Antibody Fv design against cytochrome c'

The target is cytochrome c' from Rubrivivax gelatinosus, a heme protein with a helical bundle fold. The site is a mostly helical surface with nonpolar side chains among polar ones, plus a loop at the N terminus.

Target sequence: QFQKPGDAIEYRQSAFTLIANHFGRVAAMAQGKAPFDAKVAAENIALVSTLSKLPLTAFGPGTDKGHGTEAKPAVWSDAAGFKAAADKFAAAVDKLDAAGKTGDFAQIKAAVGETGGACKGCHDKFKEK

Starting Fv: VH: QVQLQESGPGLVKPSETLSLTCTVSGFPINALLWHWVRQAPGKGLEWLGVIIAFEISLYNTPFTSRLTISVDTSKNQFSLKLSSVTAADTAVYYCARGGFLRLNHWGQGTLVTVSS VL: EIVLTQSPDFQSVTPKEKVTITCRASQSVSGYLHWYQQKPDQSPKLLIKHKSPYDSGIPSRFSGSGSGTDFTLTINSLEAEDAATYYCQQGFFAPLTFGQGTKLEIK

In silico complex, binder last:
């Protein structure tokens, strides 16, 4: 799909940046660092849900080096482990999306915690520090 | 080098659907992000939306009910359809290519006038 | 939606002078603010990615600065060809938004 490996790396970095930024708005509400607004939370959660499906297609052959990538070799050498972490993240995001639709602070806060844990779990194993 | 060319009718009647096509050369269309931006006469730039990877689209909030962006990979083209137009939709329409949230290649633009 | 407010809307400038254009975001956009140049009857052109010229074809007299909510485009020694409208644009949050534009004209 991508013409150059660098294009794939920039695509996934940009997608993860946007995911992190919109998730961060919701996380700030869940942590009490911003006032809770159920409508704003739901809007940002929906964006996270849509965008979270994008970056995984950008880890193809040759995308392990250059362009400031922080992906560890384990992404490619432990493909089954990477897929399992990605699946856990996707499941957490699905729960987050469902919680966002309820508008309930307690449910959103719990789902934010699970999603953050899935982010950290994947990063600890597959992202350079 | 990527080249983008907008095409479509320059005049559209109110309440009808505005339909434009962007023909992409020098790069396969299914590889990156493809945007539409417009500029009303004498006004600033307004981002309309982006299509990502075949079927995922993000649209600017005022347009979510009226705008469809689609891709035809066999023709290396992507399209804009904006329904129920009014005179407020008169603008120069640009197609553009870029990363997720910046636009580094632009078409030349095509003026669409919405008038009876 | 992130509103970007540019200042000034219009400026009449003299060649070789230093010109600054400001862009203020309604919320922090961190470092995801870019600048475009649009000459009369032309499409916009990406000029500055965050603080740096987008590529080597952009004259070094252009630079960007700022972070968070306050950003500046600087033209250190204005040339006649720089007469254009300049737009800031944020890419930190969807949807993408642009400032209202700053038109530079040569005196």
């Amino acid at each position: 799909q991508f013409q150059k490996p660098g294009d794939a790396i920039e695509y996934r970095q940009s997608a993860f940046t946007l995911i992190a930024n919109h998730f961060g708005r919701v996380a700030a509400m869940a942590q009490g660092k911003a006032p809770f607004d159920a409508k704003v939370a739901a809007e940002n959660i929906a964006l996270v849900s849509t965008l979270s499906k994008l970056p995984l297609t950008a880890f193809g052959p040759g995308t392990d080096k250059g362009h400031g990538t922080e992906a560890k070799p384990a992404v490619w050498s432990d493909a089954a482990g990477f897929k399992a972490a990605a699946d856990k993240f996707a499941a957490a995001v699905d729960k987050l999306d469902a919680a966002g639709k309820t508008g309930d602070f307690a449910q959103i806060k719990a789902a934010v915690g699970e999603t953050g844990g899935a982010c950290k779990g994947c990063h600890d194993k597959f992202k350079e520090k | 080098q990527v080249q983008l060319q907008e095409s479509g009718p320059g005049l559209v009647k109110p309440s009808e659907t505005l339909s434009l096509t962007c023909t992409v050369s020098g790069f396969p269309i299914n590889a990156l992000l493809w945007h539409w931006v417009r500029q009303a006469p004498g006004k600033g730039l307004e981002w309309l939306g982006v299509i990502i990877a075949f079927e995922i689209s993000l649209y600017n909030t005022p347009f979510t009910s009226r705008l469809t962006i689609s891709v035809d990979t066999s023709k290396n083209q992507f399209s804009l359809k904006l329904s129920s137009v009014t005179a407020a939709d008169t603008a120069v329409y640009y197609c553009a290519r870029g990363g997720f949230l910046r636009l580094n290649h632009w078409g030349q633009g095509t003026l669409v006038t919405v008038s009876s | 939606e992130i509103v970007l407010t540019q200042s000034p809307d219009f400026q009449s400038v003299t060649p070789k002078e230093k010109v600054t254009i400001t862009c203020r975001a309604s919320q922090s956009v961190s470092g995801y603010l870019h600048w475009y140049q649009q000459k009369p009857d032309q499409s916009p052109k990406l000029l500055i990615k965050h603080k740096s010229p987008y590529d080597s074809g952009i004259p070094s007299r252009f630079s960007g600065s700022g972070s968070g909510t306050d950003f500046t485009l600087t033209i250190n020694s204005l040339e006649a060809e720089d007469a254009a409208t300049y737009y800031c644009q944020q890419g930190f949050f969807a949807p993408l938004t642009f400032g209202q534009g700053t038109k530079l004209e040569i005196k």

Numbering is sequential along each chain. Binder residues are marked heavy or light, and all others belong to the target. Every structure and binding effect here is a computed estimate that awaits experimental testing.

In the starting model, the heavy chain covers Y11, S14, A15, L18, T50, L51 and L54 and reaches Q3. The light chain meets T17, N21, H22 and R25.

Candidate 1. The substitutions are heavy A31G, heavy F100V, heavy L101F and light F93S. Heavy A31 in CDR-H1 grazes Q1 and F2. In CDR-H3, heavy F100 lies against Y11, S14, A15, L18 and L51, and heavy L101 against L18. Light F93 in CDR-L3 covers N21, H22 and R25. The set is predicted to impair binding and is dropped. No reliable pose emerges, and no single substitution can be blamed.

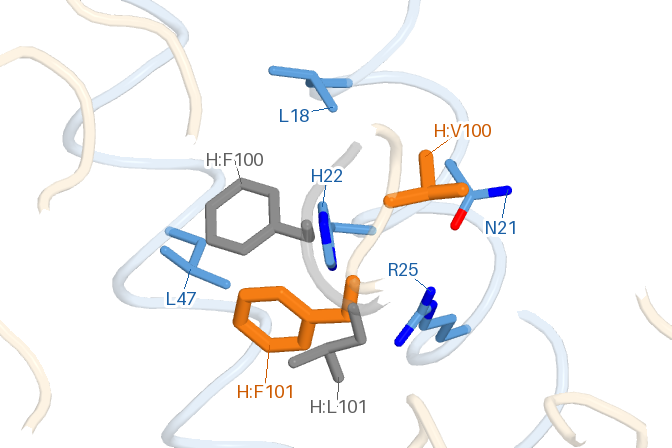
Heavy F100V and heavy L101F with target L18, N21, H22, R25 and L47, showing old side chains in gray, new ones in orange and target residues in blue. Each close-up shows one of several predicted models, with close polar atoms joined by dashes; some don't hold up in repeat predictions, and the text doesn't count them.

Candidate 2. Heavy F100H alone replaces the ring resting on the patch around Y11, A15 and L18. Predicted binding is impaired, so the starting design stays. The complex cannot be modelled with confidence, but a polar imidazole plausibly suits this largely nonpolar patch poorly.

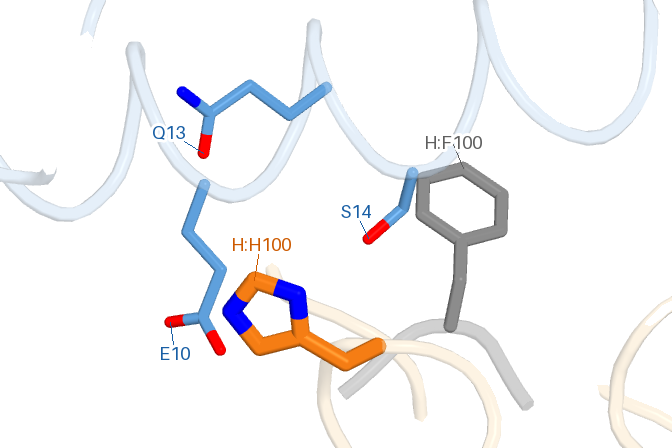
Heavy F100H with target E10, Q13 and S14.

Candidate 3. Heavy A31T, heavy F54T, heavy F100Y and light F93M come together. Heavy F54 in CDR-H2 has no stable contact, while the others sit at the N terminus, the Y11 patch and the stretch from N21 to R25. Predicted binding is about unchanged, and the set is not kept. Heavy T31 meets F2, and light M93 retains the old partners. Heavy Y100 moves to E10 and Q13, with hydrogen bonds to S14 and the H67 backbone. New CDR-H1 contacts with Q1 and D7 may offset its departure from the patch.

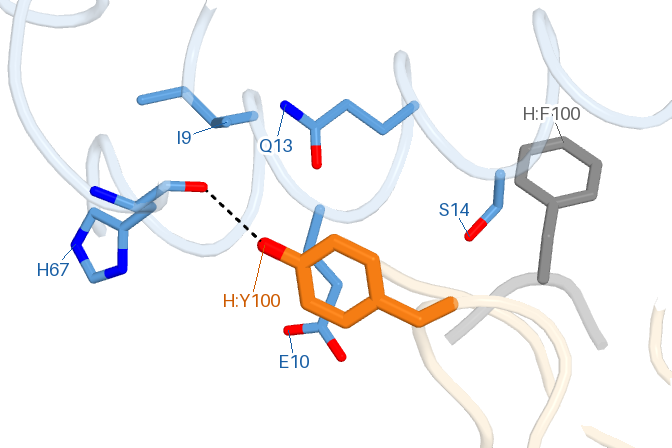
Heavy F100Y with target I9, E10, Q13, S14 and H67.

Candidate 4. Heavy I52M changes a CDR-H2 residue that rests on Y11 and L54. The predicted effect is neutral, and isoleucine stays. Methionine keeps Y11 and trades L54 for L51. CDR-H1 gains Q1, F2 and D7, while heavy F100 loses S14 and A15 and light Y32 loses T17, so gains and losses may cancel.

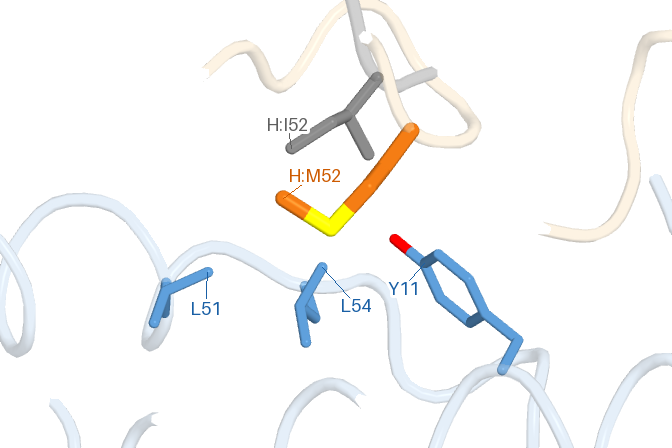
Heavy I52M with target Y11, L51 and L54.

Candidate 5. Light F93E puts a carboxylate in place of the ring lying across N21, H22 and R25. It is predicted to impair binding and is discarded. There is no dependable pose to inspect. Any attraction to R25 apparently fails to replace the nonpolar packing.

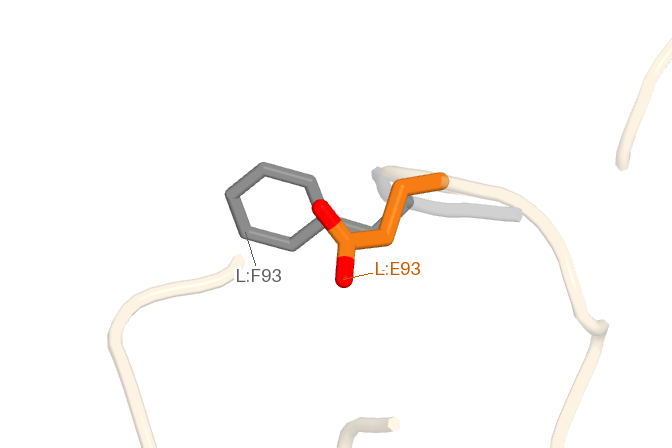
Close-up of light F93E.

Candidate 6. This combines heavy A31G, heavy F100L, light F93Y and light A94E. The first three positions face the N terminus, the Y11 patch and the N21 to R25 stretch, and the backbone of light A94 hydrogen-bonds to H22. Binding is impaired in the prediction, leaving the starting design in place. The binder's placement is uncertain, and the individual effects cannot be separated.

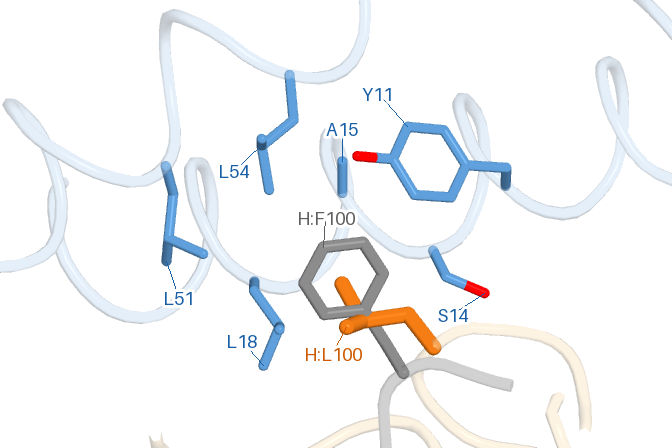
Heavy F100L with target Y11, S14, A15, L18, L51 and L54.

Candidate 7. Light F93R brings a positive charge to the position covering N21, H22 and R25. The substitution is predicted to impair binding and is not kept. No trustworthy pose results. Repulsion from R25 is possible, but since glutamate also fares poorly, a preference for a nonpolar side chain is the simpler inference.

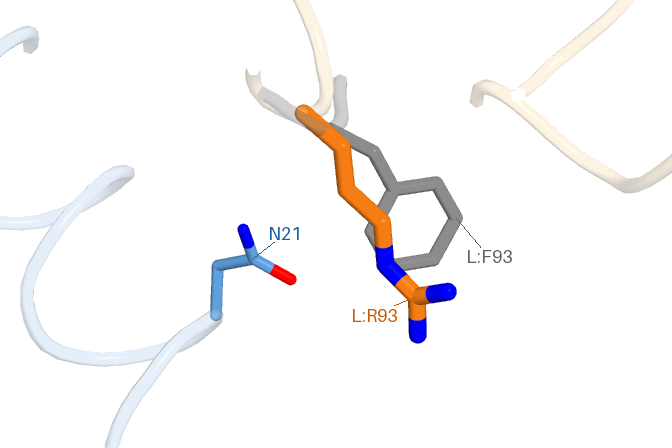
Light F93R with target N21.

Candidate 8. The substitutions are heavy P28S, heavy E55N, heavy I56V and heavy F100V. Heavy P28 in CDR-H1 and heavy E55 in CDR-H2 make no lasting contact, heavy I56 leans on T50 and L54, and heavy F100 occupies the Y11 patch. The set is predicted to improve binding slightly and becomes the best design so far. Heavy V100 holds Y11, S14 and L18, heavy V56 only brushes T50, and heavy L58 now meets T50. These contacts do not clearly explain the gain, though valine is evidently tolerated at heavy 100 in this setting.

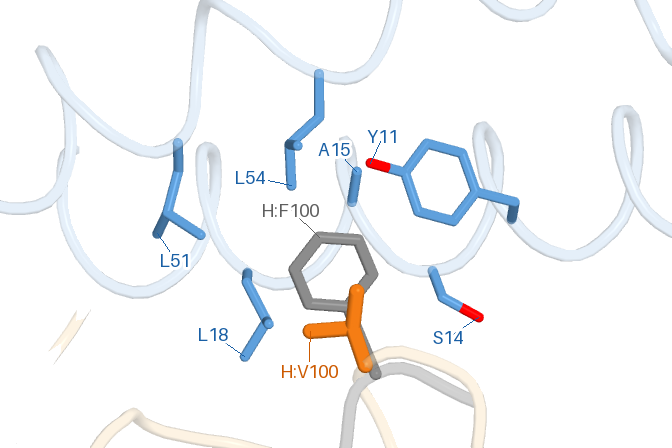
Heavy F100V with target Y11, S14, A15, L18, L51 and L54.

Candidate 9. Heavy L101F is paired with light A94E. Heavy L101 sits against S14 and L18, while light A94 touches L47 and bonds to H22 through its backbone. The pair is predicted to impair binding and is dropped. The pose shifts, with heavy F101 only skimming S14 and T17 and light E94 engaging L18, H22 and R25. CDR-H1 gains D7 and E10, but heavy-chain contacts with Q3, Y11 and L54 are lost, which probably costs more.

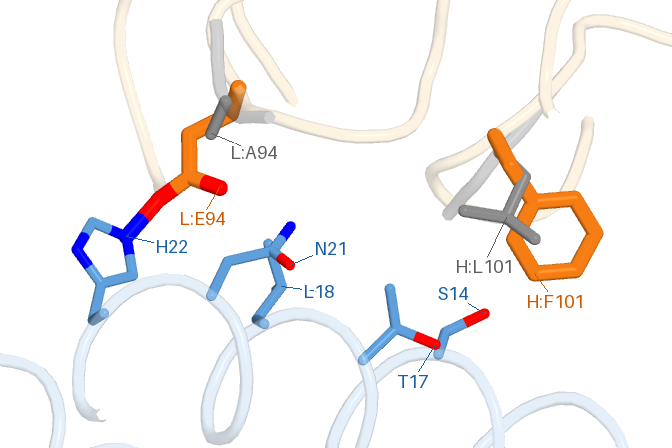
Light A94E and heavy L101F with target S14, T17, L18, N21 and H22.

Candidate 10. Light A94E is now made alone, at the alanine beside H22 and L47. Predicted binding is impaired, so alanine stays. Glutamate touches L18, hydrogen-bonds to H22 and forms a salt bridge with R25. However, the binder moves: heavy I52 leaves L54 for L18 and L51, heavy L58 loses T50, and heavy F27 trades Q3 for D7. Attractive local bonds seem not to repay the disturbance elsewhere.

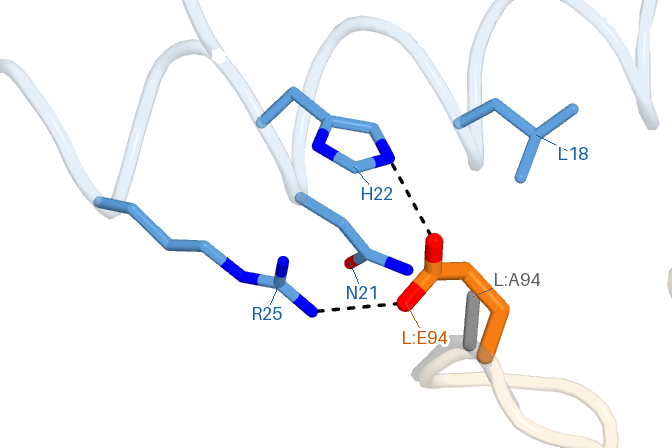
Light A94E with target L18, N21, H22 and R25.

Candidate 11. Heavy V100L lengthens the side chain that contacts Y11, S14 and L18. This is predicted to improve binding and is carried forward. Leucine meets S14, A15 and L18, while heavy V56 gains K53 and heavy I52 loses L54. Its extra reach likely fills the space near A15 better without adding a polar group.

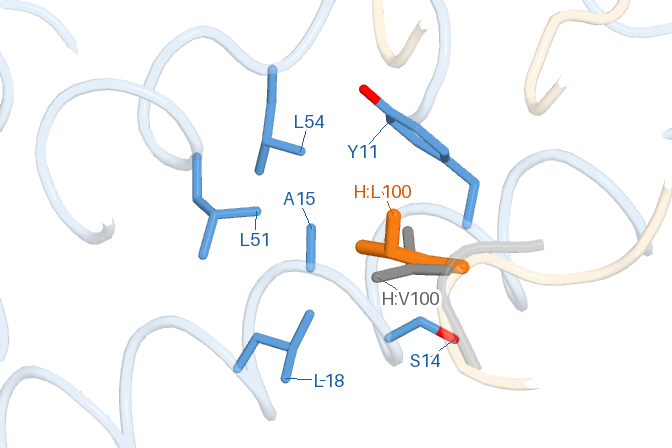
Heavy V100L with target Y11, S14, A15, L18, L51 and L54.

Candidate 12. Heavy L100Y places a phenol where leucine touches S14, A15 and L18. The prediction is impaired binding, and leucine is retained. As in candidate 3, tyrosine lies by E10 and Q13, here hydrogen-bonding to Q13, S14 and the H67 backbone. CDR-H1 gains D7, but heavy L33 and heavy I52 lose their contacts with Y11. The hydroxyl may favor polar partners and draw the loop off the nonpolar patch.

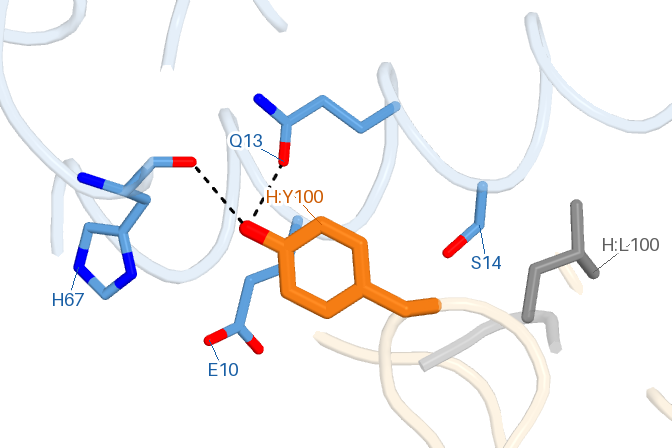
Heavy L100Y with target E10, Q13, S14 and H67.

Candidate 13. Heavy F27S accompanies light A94Y. Heavy F27 in CDR-H1 rests on Q3, and light A94 contacts H22 and L47. Together they are predicted to improve binding, giving a new best design so far. Heavy S27 hydrogen-bonds to Q3. Light Y94 keeps L47 and the backbone bond to H22 while adding L18, and heavy I52 regains L54. An aromatic ring spanning the leucines is a plausible benefit, although neither substitution is tested alone.

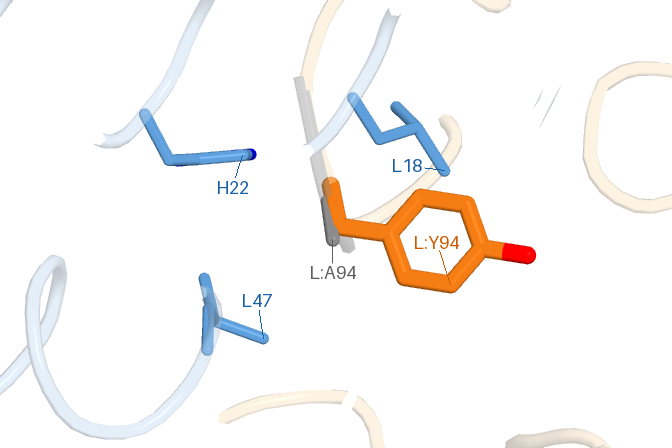
Light A94Y with target L18, H22 and L47.

Candidate 14. Heavy L32H alters a CDR-H1 residue with no consistent target partner. Binding is predicted to stay about level, and the substitution is left out. Histidine makes only glancing contact with Q3 and D7, probably too little to matter. Elsewhere, light Q27 gains a hydrogen bond to R25 and heavy L58 loses L51.

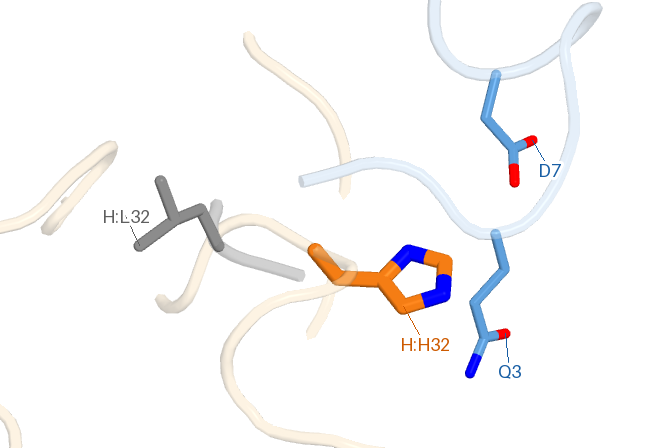
Heavy L32H with target Q3 and D7.

Candidate 15. Heavy L58V is combined with light K49H. Heavy L58 in CDR-H2 spans L47, T50 and L51, whereas light K49 is a framework residue without steady contact. Predicted binding hardly changes, so neither is adopted. Valine reaches only L47, and heavy L100 loses L18. New packing of heavy V56 on L54, heavy I52 on Y11 and heavy L32 on F2 may compensate.

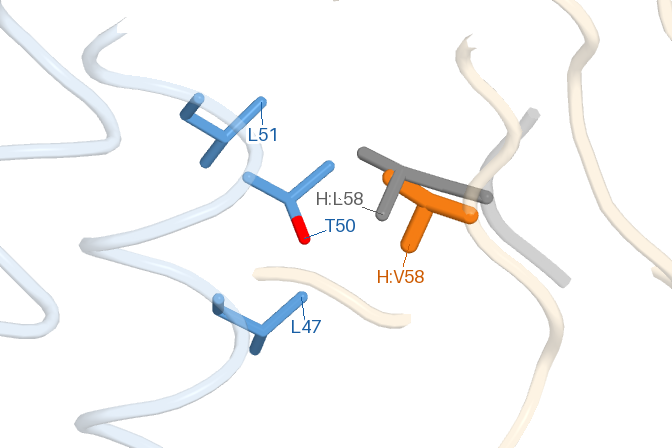
Heavy L58V with target L47, T50 and L51.

Candidate 16. Heavy A53K replaces a CDR-H2 alanine that just grazes L54. It is predicted to improve binding and is kept. Lysine only brushes Y11 and T57. Heavy I52 exchanges its backbone hydrogen bond to Y11 for packing on that residue, and heavy L100 loses L18. The contacts offer no clear explanation for the gain.

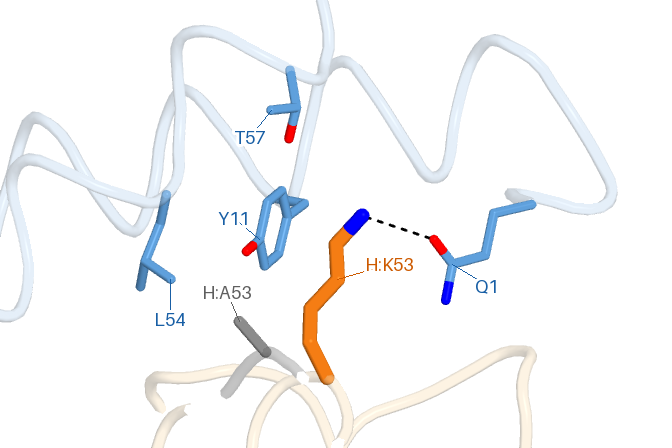
Heavy A53K with target Q1, Y11, L54 and T57.

Candidate 16 is the best design overall, with a confidently modelled interface and far better predicted binding than the start. It carries heavy F27S, P28S, A53K, E55N, I56V and F100L, together with light A94Y.

Final Fv: VH: QVQLQESGPGLVKPSETLSLTCTVSGSSINALLWHWVRQAPGKGLEWLGVIIKFNVSLYNTPFTSRLTISVDTSKNQFSLKLSSVTAADTAVYYCARGGLLRLNHWGQGTLVTVSS VL: EIVLTQSPDFQSVTPKEKVTITCRASQSVSGYLHWYQQKPDQSPKLLIKHKSPYDSGIPSRFSGSGSGTDFTLTINSLEAEDAATYYCQQGFFYPLTFGQGTKLEIK

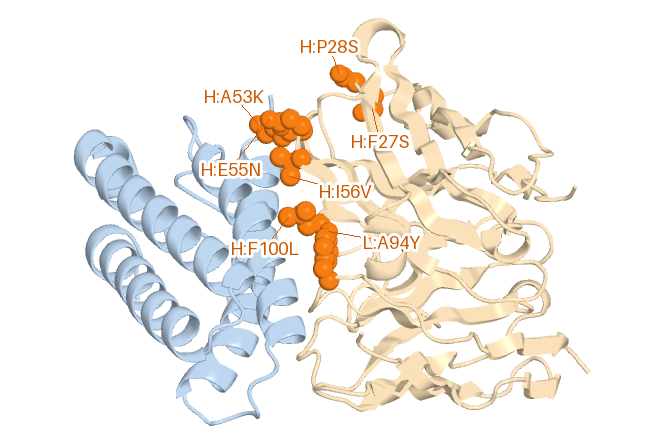
The whole final complex, with the target in pale blue, the binder in pale orange and side chains that differ from the start as orange spheres.

The predictions favor a binder that covers the nonpolar surface formed by Y11, A15, L18, L47, L51 and L54. Aliphatic residues carry the heavy side: heavy L33 and heavy I52 on Y11, heavy L58 on T50 and L51, and heavy L100 and heavy L101 along the helix from Y11 to L18. At heavy 100, leucine is preferred to valine and tyrosine, and histidine fares worse than phenylalanine. Lysine is favored over alanine at heavy 53, for unclear reasons.

On the light side, the models favor a nonpolar residue such as light F93 across N21, H22 and R25, flanked by backbone hydrogen bonds from light 92 to N21 and light 94 to H22, with light Y32 on T17. Tyrosine at light 94 is favored in combination with serine at heavy 27. The predictions argue against either charge at light 93, glutamate at light 94 and polar rings at heavy 100. New hydrogen bonds or salt bridges appear to be a poor trade when they displace the binder's nonpolar packing.